# A minibinder for a YopX domain protein

A tryptophan stands out on one strand of our target, a YopX protein domain-containing protein from Paenibacillus. Around it lie other aromatic side chains and several acidic ones, and this is the site for our 77-residue minibinder.

Target sequence: MRGYRFRGKRLDNGEWVFGFGAFIWEDDGVKRAEIYSTCGVYDVDPETVGQYTGKKDEEKNEIFDGDKLYAPGNLDADLQYVGTVEWDDNDNRWEVASFHGRFEYIPDGCVVHGNRWDNPDLLGSEKV

Starting binder: RRRKARAQLLGPGGTLTAELELVPPPDPDEPDEDDERYVVRIRDASGRLLRSEEIPVTPRRLRRFRELVRAEARRFQ

Backbone model:
């Protein structure tokens, strides 16, 4: 089966690379990471490494760890921030969390609109 | 000299964790850098020890460490 399961931002150019494996190591307190792709092995920023959740959004985009999810609000023209995807080590599940609450699963009806690293300022339940 | 490293390999066969730790020479009164070794310990997700191996202190120790972890991971695929 082919498909991307992990991603990370390449250290050499800042672009996302997707692969079937991730190798993360810490050398004397300094973290490093690699993404294994069919095209090669890429050094990536360890803080950006994220796993595919196994779920796609309403537009068929794969949902990864750290993605920001949005859904239609009460106003049809506006997307409302639902939360950011994160893994819960205690319960071994994907959660979607915001300031206002938390889903203990990834809800249906969302679209990916940014992520924690490219879009740290996309917190809004409102359009800016 | 770096004294330890840790690694985590995430893949289709599951998660492995590994540690690379510098072991000092056996005779502390007569230390010899050539007697130092790194010890690699590789565990599965439950913490079960899968492999333990010594490797020499060389500039390529991290490459060797990664090769050992990758080799162990292939046994779970």

Every structure and outcome here is a computer prediction, and none has been tested by experiment. Each step makes one or more replacements in the current lead, the best design so far, and is judged against it.

## The binder's helix and first strand

Step 1. Could L62V give the binder a tighter hold on the target?

Prediction: yes, a tighter hold. The starting design has no reliable placement on the target, whereas V62, in the binder's helix, settles against target D27. A shorter side chain that branches near the backbone may fit this spot more easily. L62V is kept, and this design becomes the current lead.

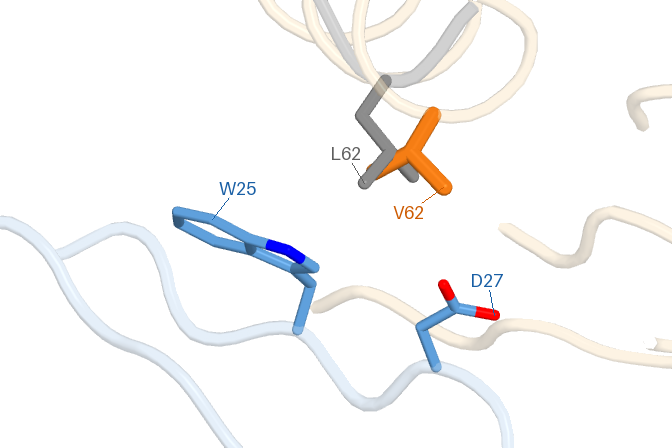
L62V near target W25 and D27, with the old side chain gray, the new one orange and target residues blue, as in every close-up. These views use one predicted model apiece and draw its polar contacts as dashes; the text follows the consensus of the predictions, so the two can differ.

Step 2. Is Q8N+P12E harmful or helpful to the complex?

Prediction: very harmful. In the current lead, binder Q8 makes a backbone hydrogen bond with target I24, and P12, in a loop, rests on target Y4. The variant has no dependable pose. Asparagine is less suited to strands, and glutamate puts a charge where a nonpolar ring lay, so either could be responsible.

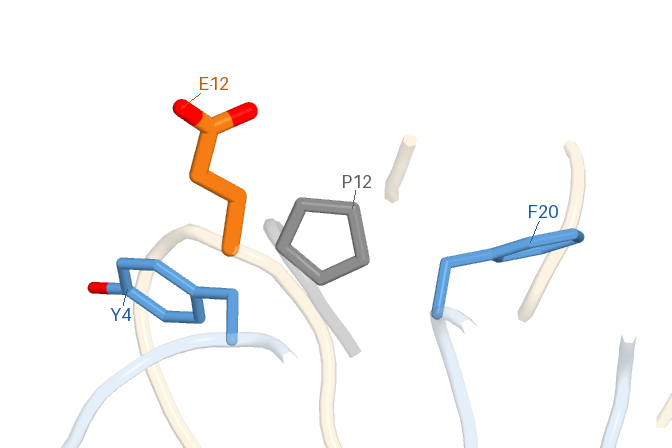
P12E near target Y4 and F20, with the variant laid onto the earlier design's pose.

Step 3. If we can afford only variants that improve predicted binding, does A7I+V69S qualify?

Prediction: it doesn't; binding falls sharply. Binder A7, on the strand, lies against target F23 and W25, while V69 meets F23 from the helix. With both replaced, the binder cannot be placed with confidence. Isoleucine may crowd the rings, or serine may leave F23 poorly covered.

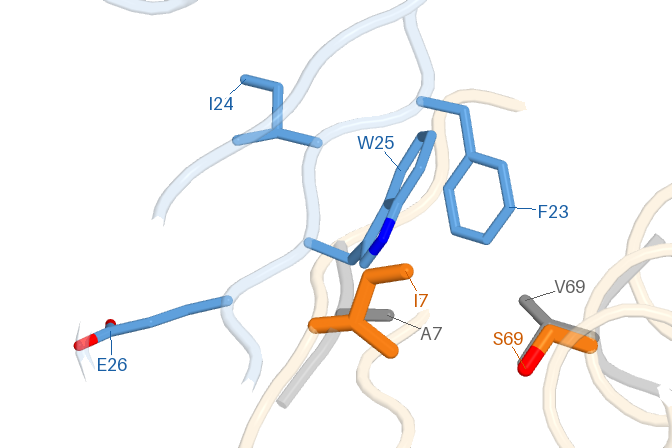
A7I+V69S near target F23 and W25, overlaid on the earlier design's pose.

## The acidic stretch and the aromatic surface

Step 4. Is binding worse or better with R2Y?

Prediction: worse. R2, in the binder's opening loop, lies against target D28 and forms a salt bridge with it. Tyrosine has no positive charge to offer, which plausibly explains why the pose becomes uncertain.

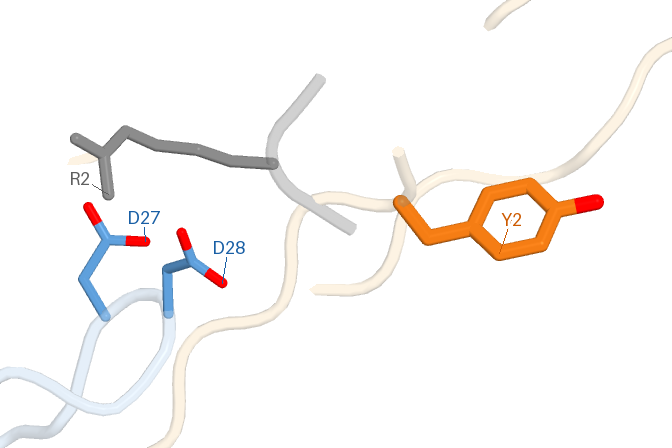
R2Y near target D27 and D28, overlaid on the earlier design's pose.

Step 5. What is L9Q+L10N likely to do to binding?

Prediction: diminish it greatly. On the binder's strand, L9 contacts target F23, while L10 contacts F6 and A22 and joins A22 through a backbone hydrogen bond. The variant finds no convincing position. Polar amides are probably poor partners for this oily surface, though we cannot divide the blame between them.

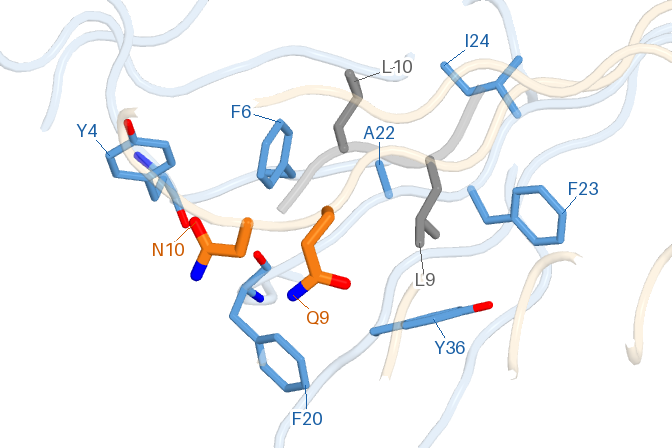
L9Q+L10N near target F6, A22 and F23, overlaid on the earlier design's pose.

Step 6. Can you tell me whether G11T compromises binding?

Prediction: yes, binding is compromised. Binder G11, next along the strand, only grazes target Y4, F6 and F20, yet with threonine the placement is no longer trustworthy. Such faint contacts explain little; threonine may restrict a backbone shape that glycine allows.

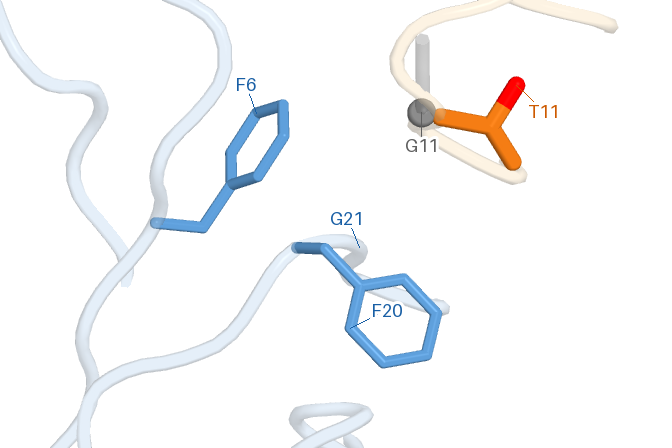
G11T near target F6, F20 and G21.

Step 7. Could R66E give the binder a tighter hold?

Prediction: no, a far looser one. From the binder's helix, R66 lies along target F23 and W25 and forms a salt bridge with E34. Glutamate is shorter and would bring a negative charge toward E34, a likely reason that no reliable pose remains.

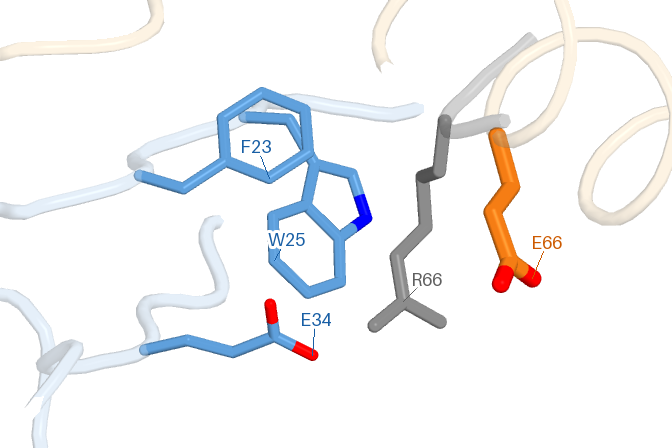
R66E near target F23, W25 and E34, overlaid on the earlier design's pose.

## Along the binder's first strand

Step 8. Is Q8K harmful or helpful to the complex?

Prediction: helpful. Binder position 8 makes the same backbone hydrogen bond with target I24 before and after, so the contacts do not account for the gain. Extra positive charge may suit this acid-rich site. Q8K joins L62V in the current lead.

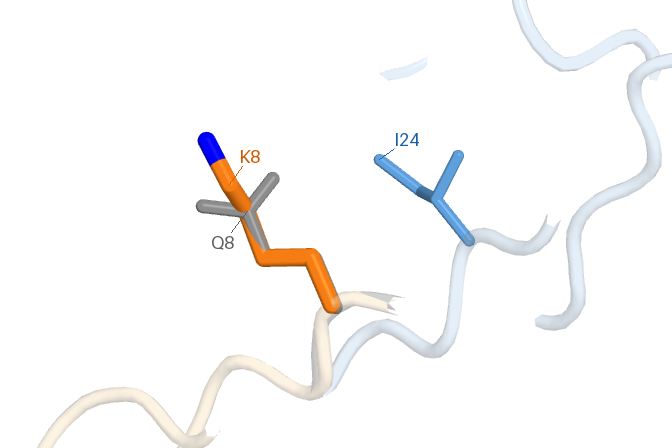
Q8K near target I24.

Step 9. On our tight budget, does G11T qualify as a predicted improvement to this lead?

Prediction: it doesn't; binding drops steeply. Binder T11 still brushes target Y4, F6 and F20, and loses only glycine's light touch on G21. That seems too little for so large a loss, which again suggests strain in the local backbone.

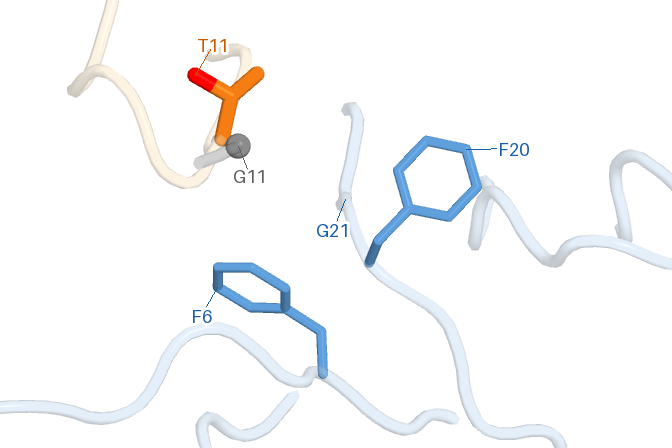
G11T near target F6, F20 and G21.

Step 10. Is binding worse or better with K4E?

Prediction: neither; it is about the same. Binder K4, early in the strand, has a backbone hydrogen bond with target D28, while E4 merely skims E26, D27 and D28. Apparently neither that bond nor this particular positive charge is essential. The current lead keeps K4.

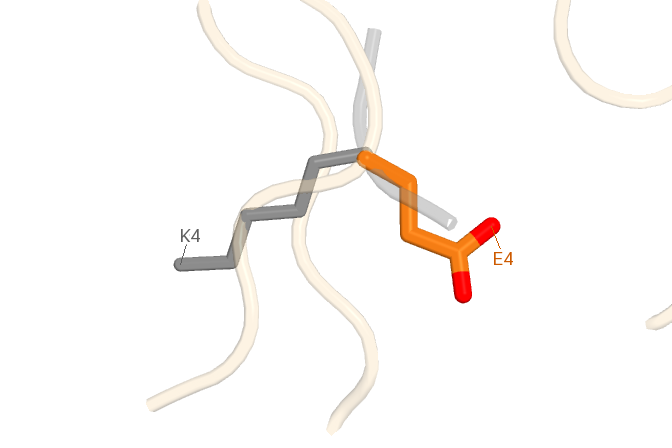
K4E, with no target residue close enough to be drawn.

## Where helix and strand meet the target

Step 11. What is V62I+R66K likely to do to binding?

Prediction: enhance it greatly. In the binder's helix, I62 rests on target D27 as valine did, and K66 retains arginine's contacts with F23 and W25 and its salt bridge with E34. Binder R70 loses its own bridge to E34. The contacts offer no clear explanation; a finer fit is possible, but neither replacement can be credited alone. Both enter the current lead.

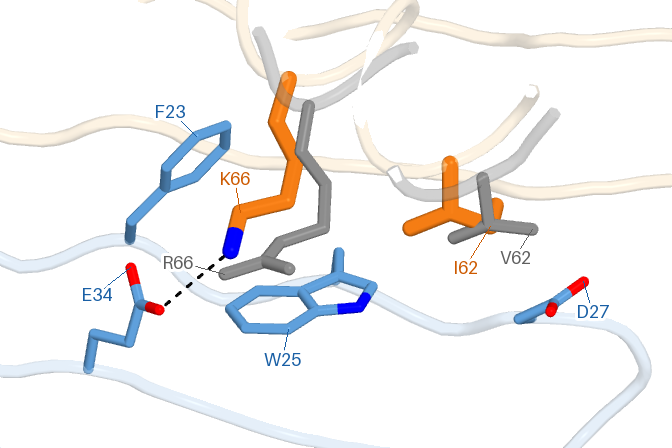
V62I+R66K near target F23, W25, D27 and E34.

Step 12. Does L10I+I62L compromise binding?

Prediction: yes, severely. Binder I10 keeps the backbone bond to target A22 and the contact with F6, but no longer nestles against A22. L62 still meets D27, and the binder even gains contact between A5 and D27 and a salt bridge from R70 to E34. Both replacements only move a branch point, so shape seems to matter. The poorly placed starting design also has L62, but this pair does not isolate its effect.

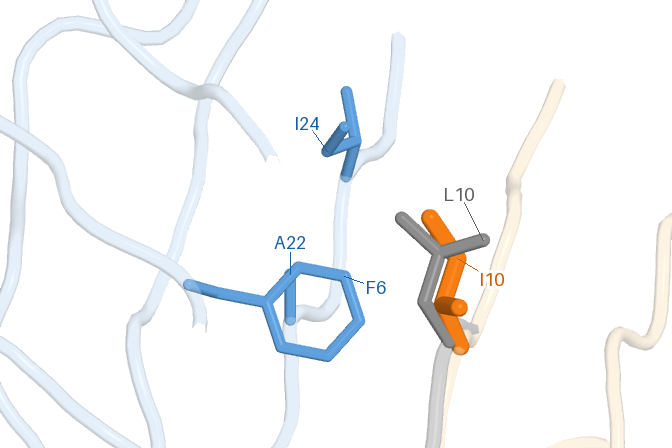
L10I near target F6, A22 and I24.

Step 13. Could A5L give the binder a tighter hold?

Prediction: no, a looser hold. On the binder's strand, A5 lightly touches target E26 and D27, whereas L5 presses against D27. Meanwhile binder I62 loses contact with D27, R2 with D28 and R70 with F23. The bulkier side chain seems to win its contact by displacing others.

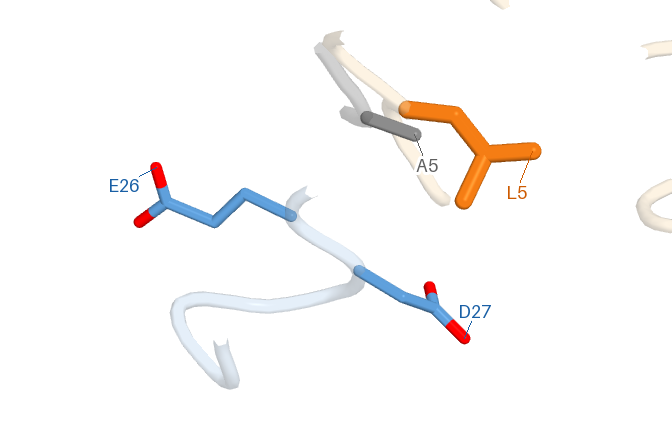
A5L near target E26 and D27.

Step 14. Is K66E harmful or helpful to the complex?

Prediction: very harmful. Binder E66 stays on target W25 but leaves F23, and trades the salt bridge with E34 for one with R32. Binder V69 reaches W25 and R70 bridges to E34, but R70 also comes near the like-charged R32. Binder A7 loses F23, and R2 loses its bridge to D27 and its contact with D28. Taken with step 7, this suggests that position 66 needs a positive side chain, even when an acid can find a partner.

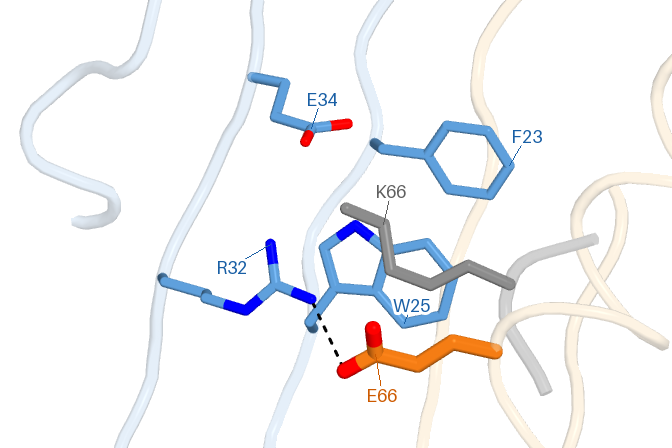
K66E near target F23, W25, R32 and E34.

## The first strand and its flanking loops

Step 15. If only predicted gains are worth paying for, does K4I+G11T qualify?

Prediction: it doesn't; binding goes far down. Binder I4 preserves the backbone bond with target D28, and T11 gains a hydrogen bond to Y4 involving the backbone, where glycine made only glancing contacts. Binder R2, however, lets go of D27 and D28. G11T is damaging alone, so it could explain much of this, but K4I may contribute.

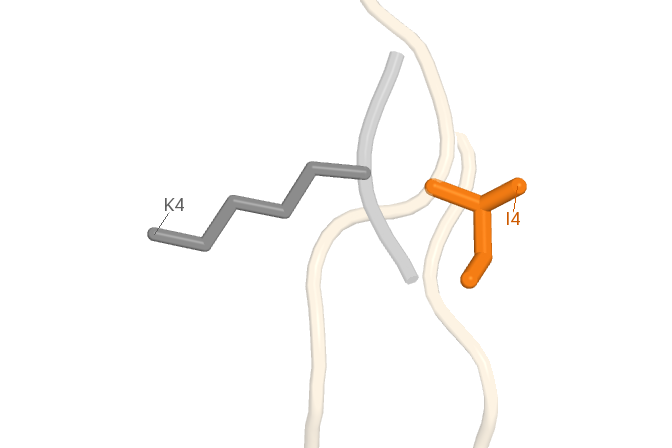
K4I, with no target residue near enough to appear.

Step 16. Is binding worse or better with L9F?

Prediction: neither; it is roughly unchanged. Binder L9 contacts target F23, and the larger F9 also reaches A22 and Y36. There seems to be room for a ring, but the wider contact brings no clear benefit. L9 stays.

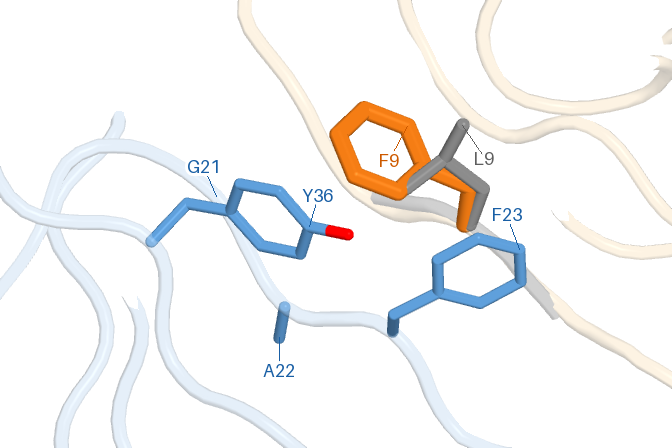
L9F near target A22, F23 and Y36.

Step 17. What is R2K likely to do to binding?

Prediction: little or nothing. Binder K2 remains against target D28, although arginine's salt bridge with D27 is gone. Since tyrosine fares worse here, a positive charge near these acids may count for more than any particular bridge. R2 stays.

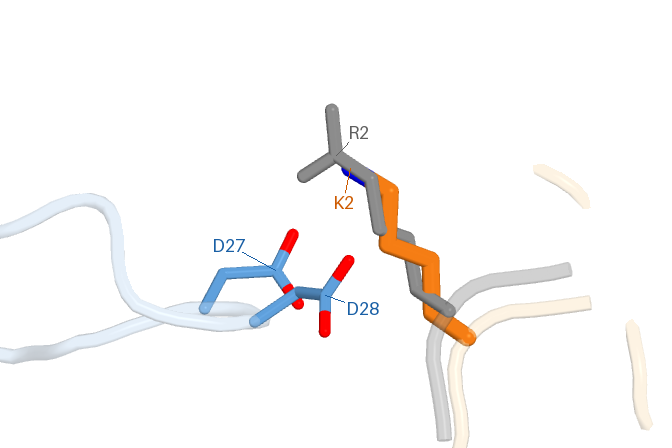
R2K near target D27 and D28.

Step 18. Can you tell me whether K4I+E30P compromises binding?

Prediction: yes, it does. Binder I4 keeps the backbone bond to target D28, and loop position 30 has no lasting target contact as either residue. As in step 15, binder R2 loses D27 and D28, hinting that I4 disturbs that end of the strand. Proline could also reshape its own loop, so the cause remains open.

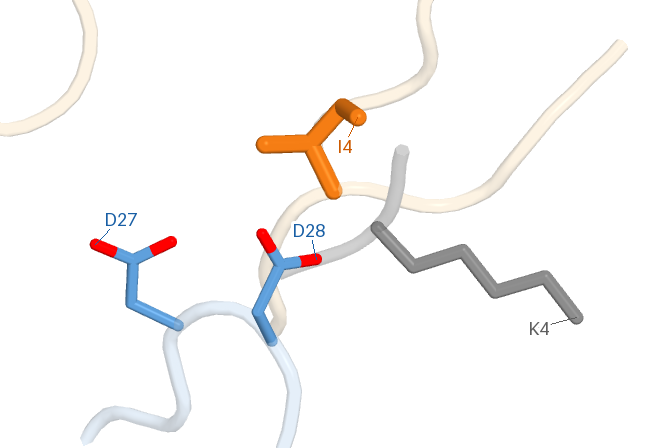
K4I near target D27 and D28.

Step 19. Could G11H give the binder a tighter hold?

Prediction: no, the hold stays similar. Binder H11 grazes target F20 and G21, giving up glycine's faint contacts with Y4 and F6, while P12 comes to rest on F20. Histidine is larger than threonine, so threonine's trouble is more plausibly its branch next to the backbone than its size. G11 stays.

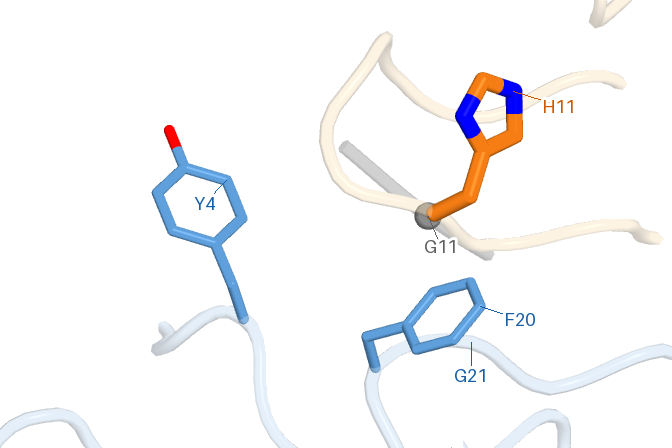
G11H near target Y4, F20 and G21.

## What this target wants from a binder

The best design overall comes from step 11 and differs from the start by Q8K+L62I+R66K. It is predicted to bind far better, with a confidently modelled interface.

Final binder: RRRKARAKLLGPGGTLTAELELVPPPDPDEPDEDDERYVVRIRDASGRLLRSEEIPVTPRRIRRFKELVRAEARRFQ

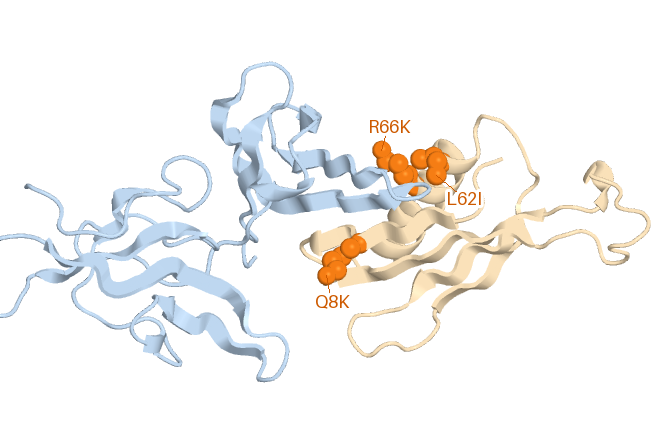
The whole final complex, with the target pale blue, the binder pale orange and the side chains that differ from the start as orange spheres.

The predictions favor a binder strand paired along the target's strand, with backbone hydrogen bonds from binder K4, R6, K8 and L10 to target D28, E26, I24 and A22, respectively. Its side chains should be nonpolar over the aromatic surface: alanine at 7 against F23 and W25, leucine or phenylalanine at 9 against F23, and leucine at 10 against F6 and A22. From the helix, binder V69 and R70 also cover F23, and R70 reaches Y36.

They also favor positive charge around the target's acids. Binder R2 and R61 bridge to D27, R6 to E26 and K66 to E34, although R6 and R61 are never varied. Position 66 carries both kinds of contact, so it suits a long, positive side chain that can lie across F23 and W25. Position 2 accepts arginine or lysine, lysine beats glutamine at 8, and the better designs have valine or isoleucine at 62, against D27.

The predictions argue against an acid at binder position 66, threonine at 11, tyrosine at 2 and leucine at 5. They also warn, from paired replacements only, against polar residues at 9, 10 and 69 and isoleucine at 4, 7 and 10. Above all, an added contact is no guarantee of better predicted binding, especially when it costs contacts already in place.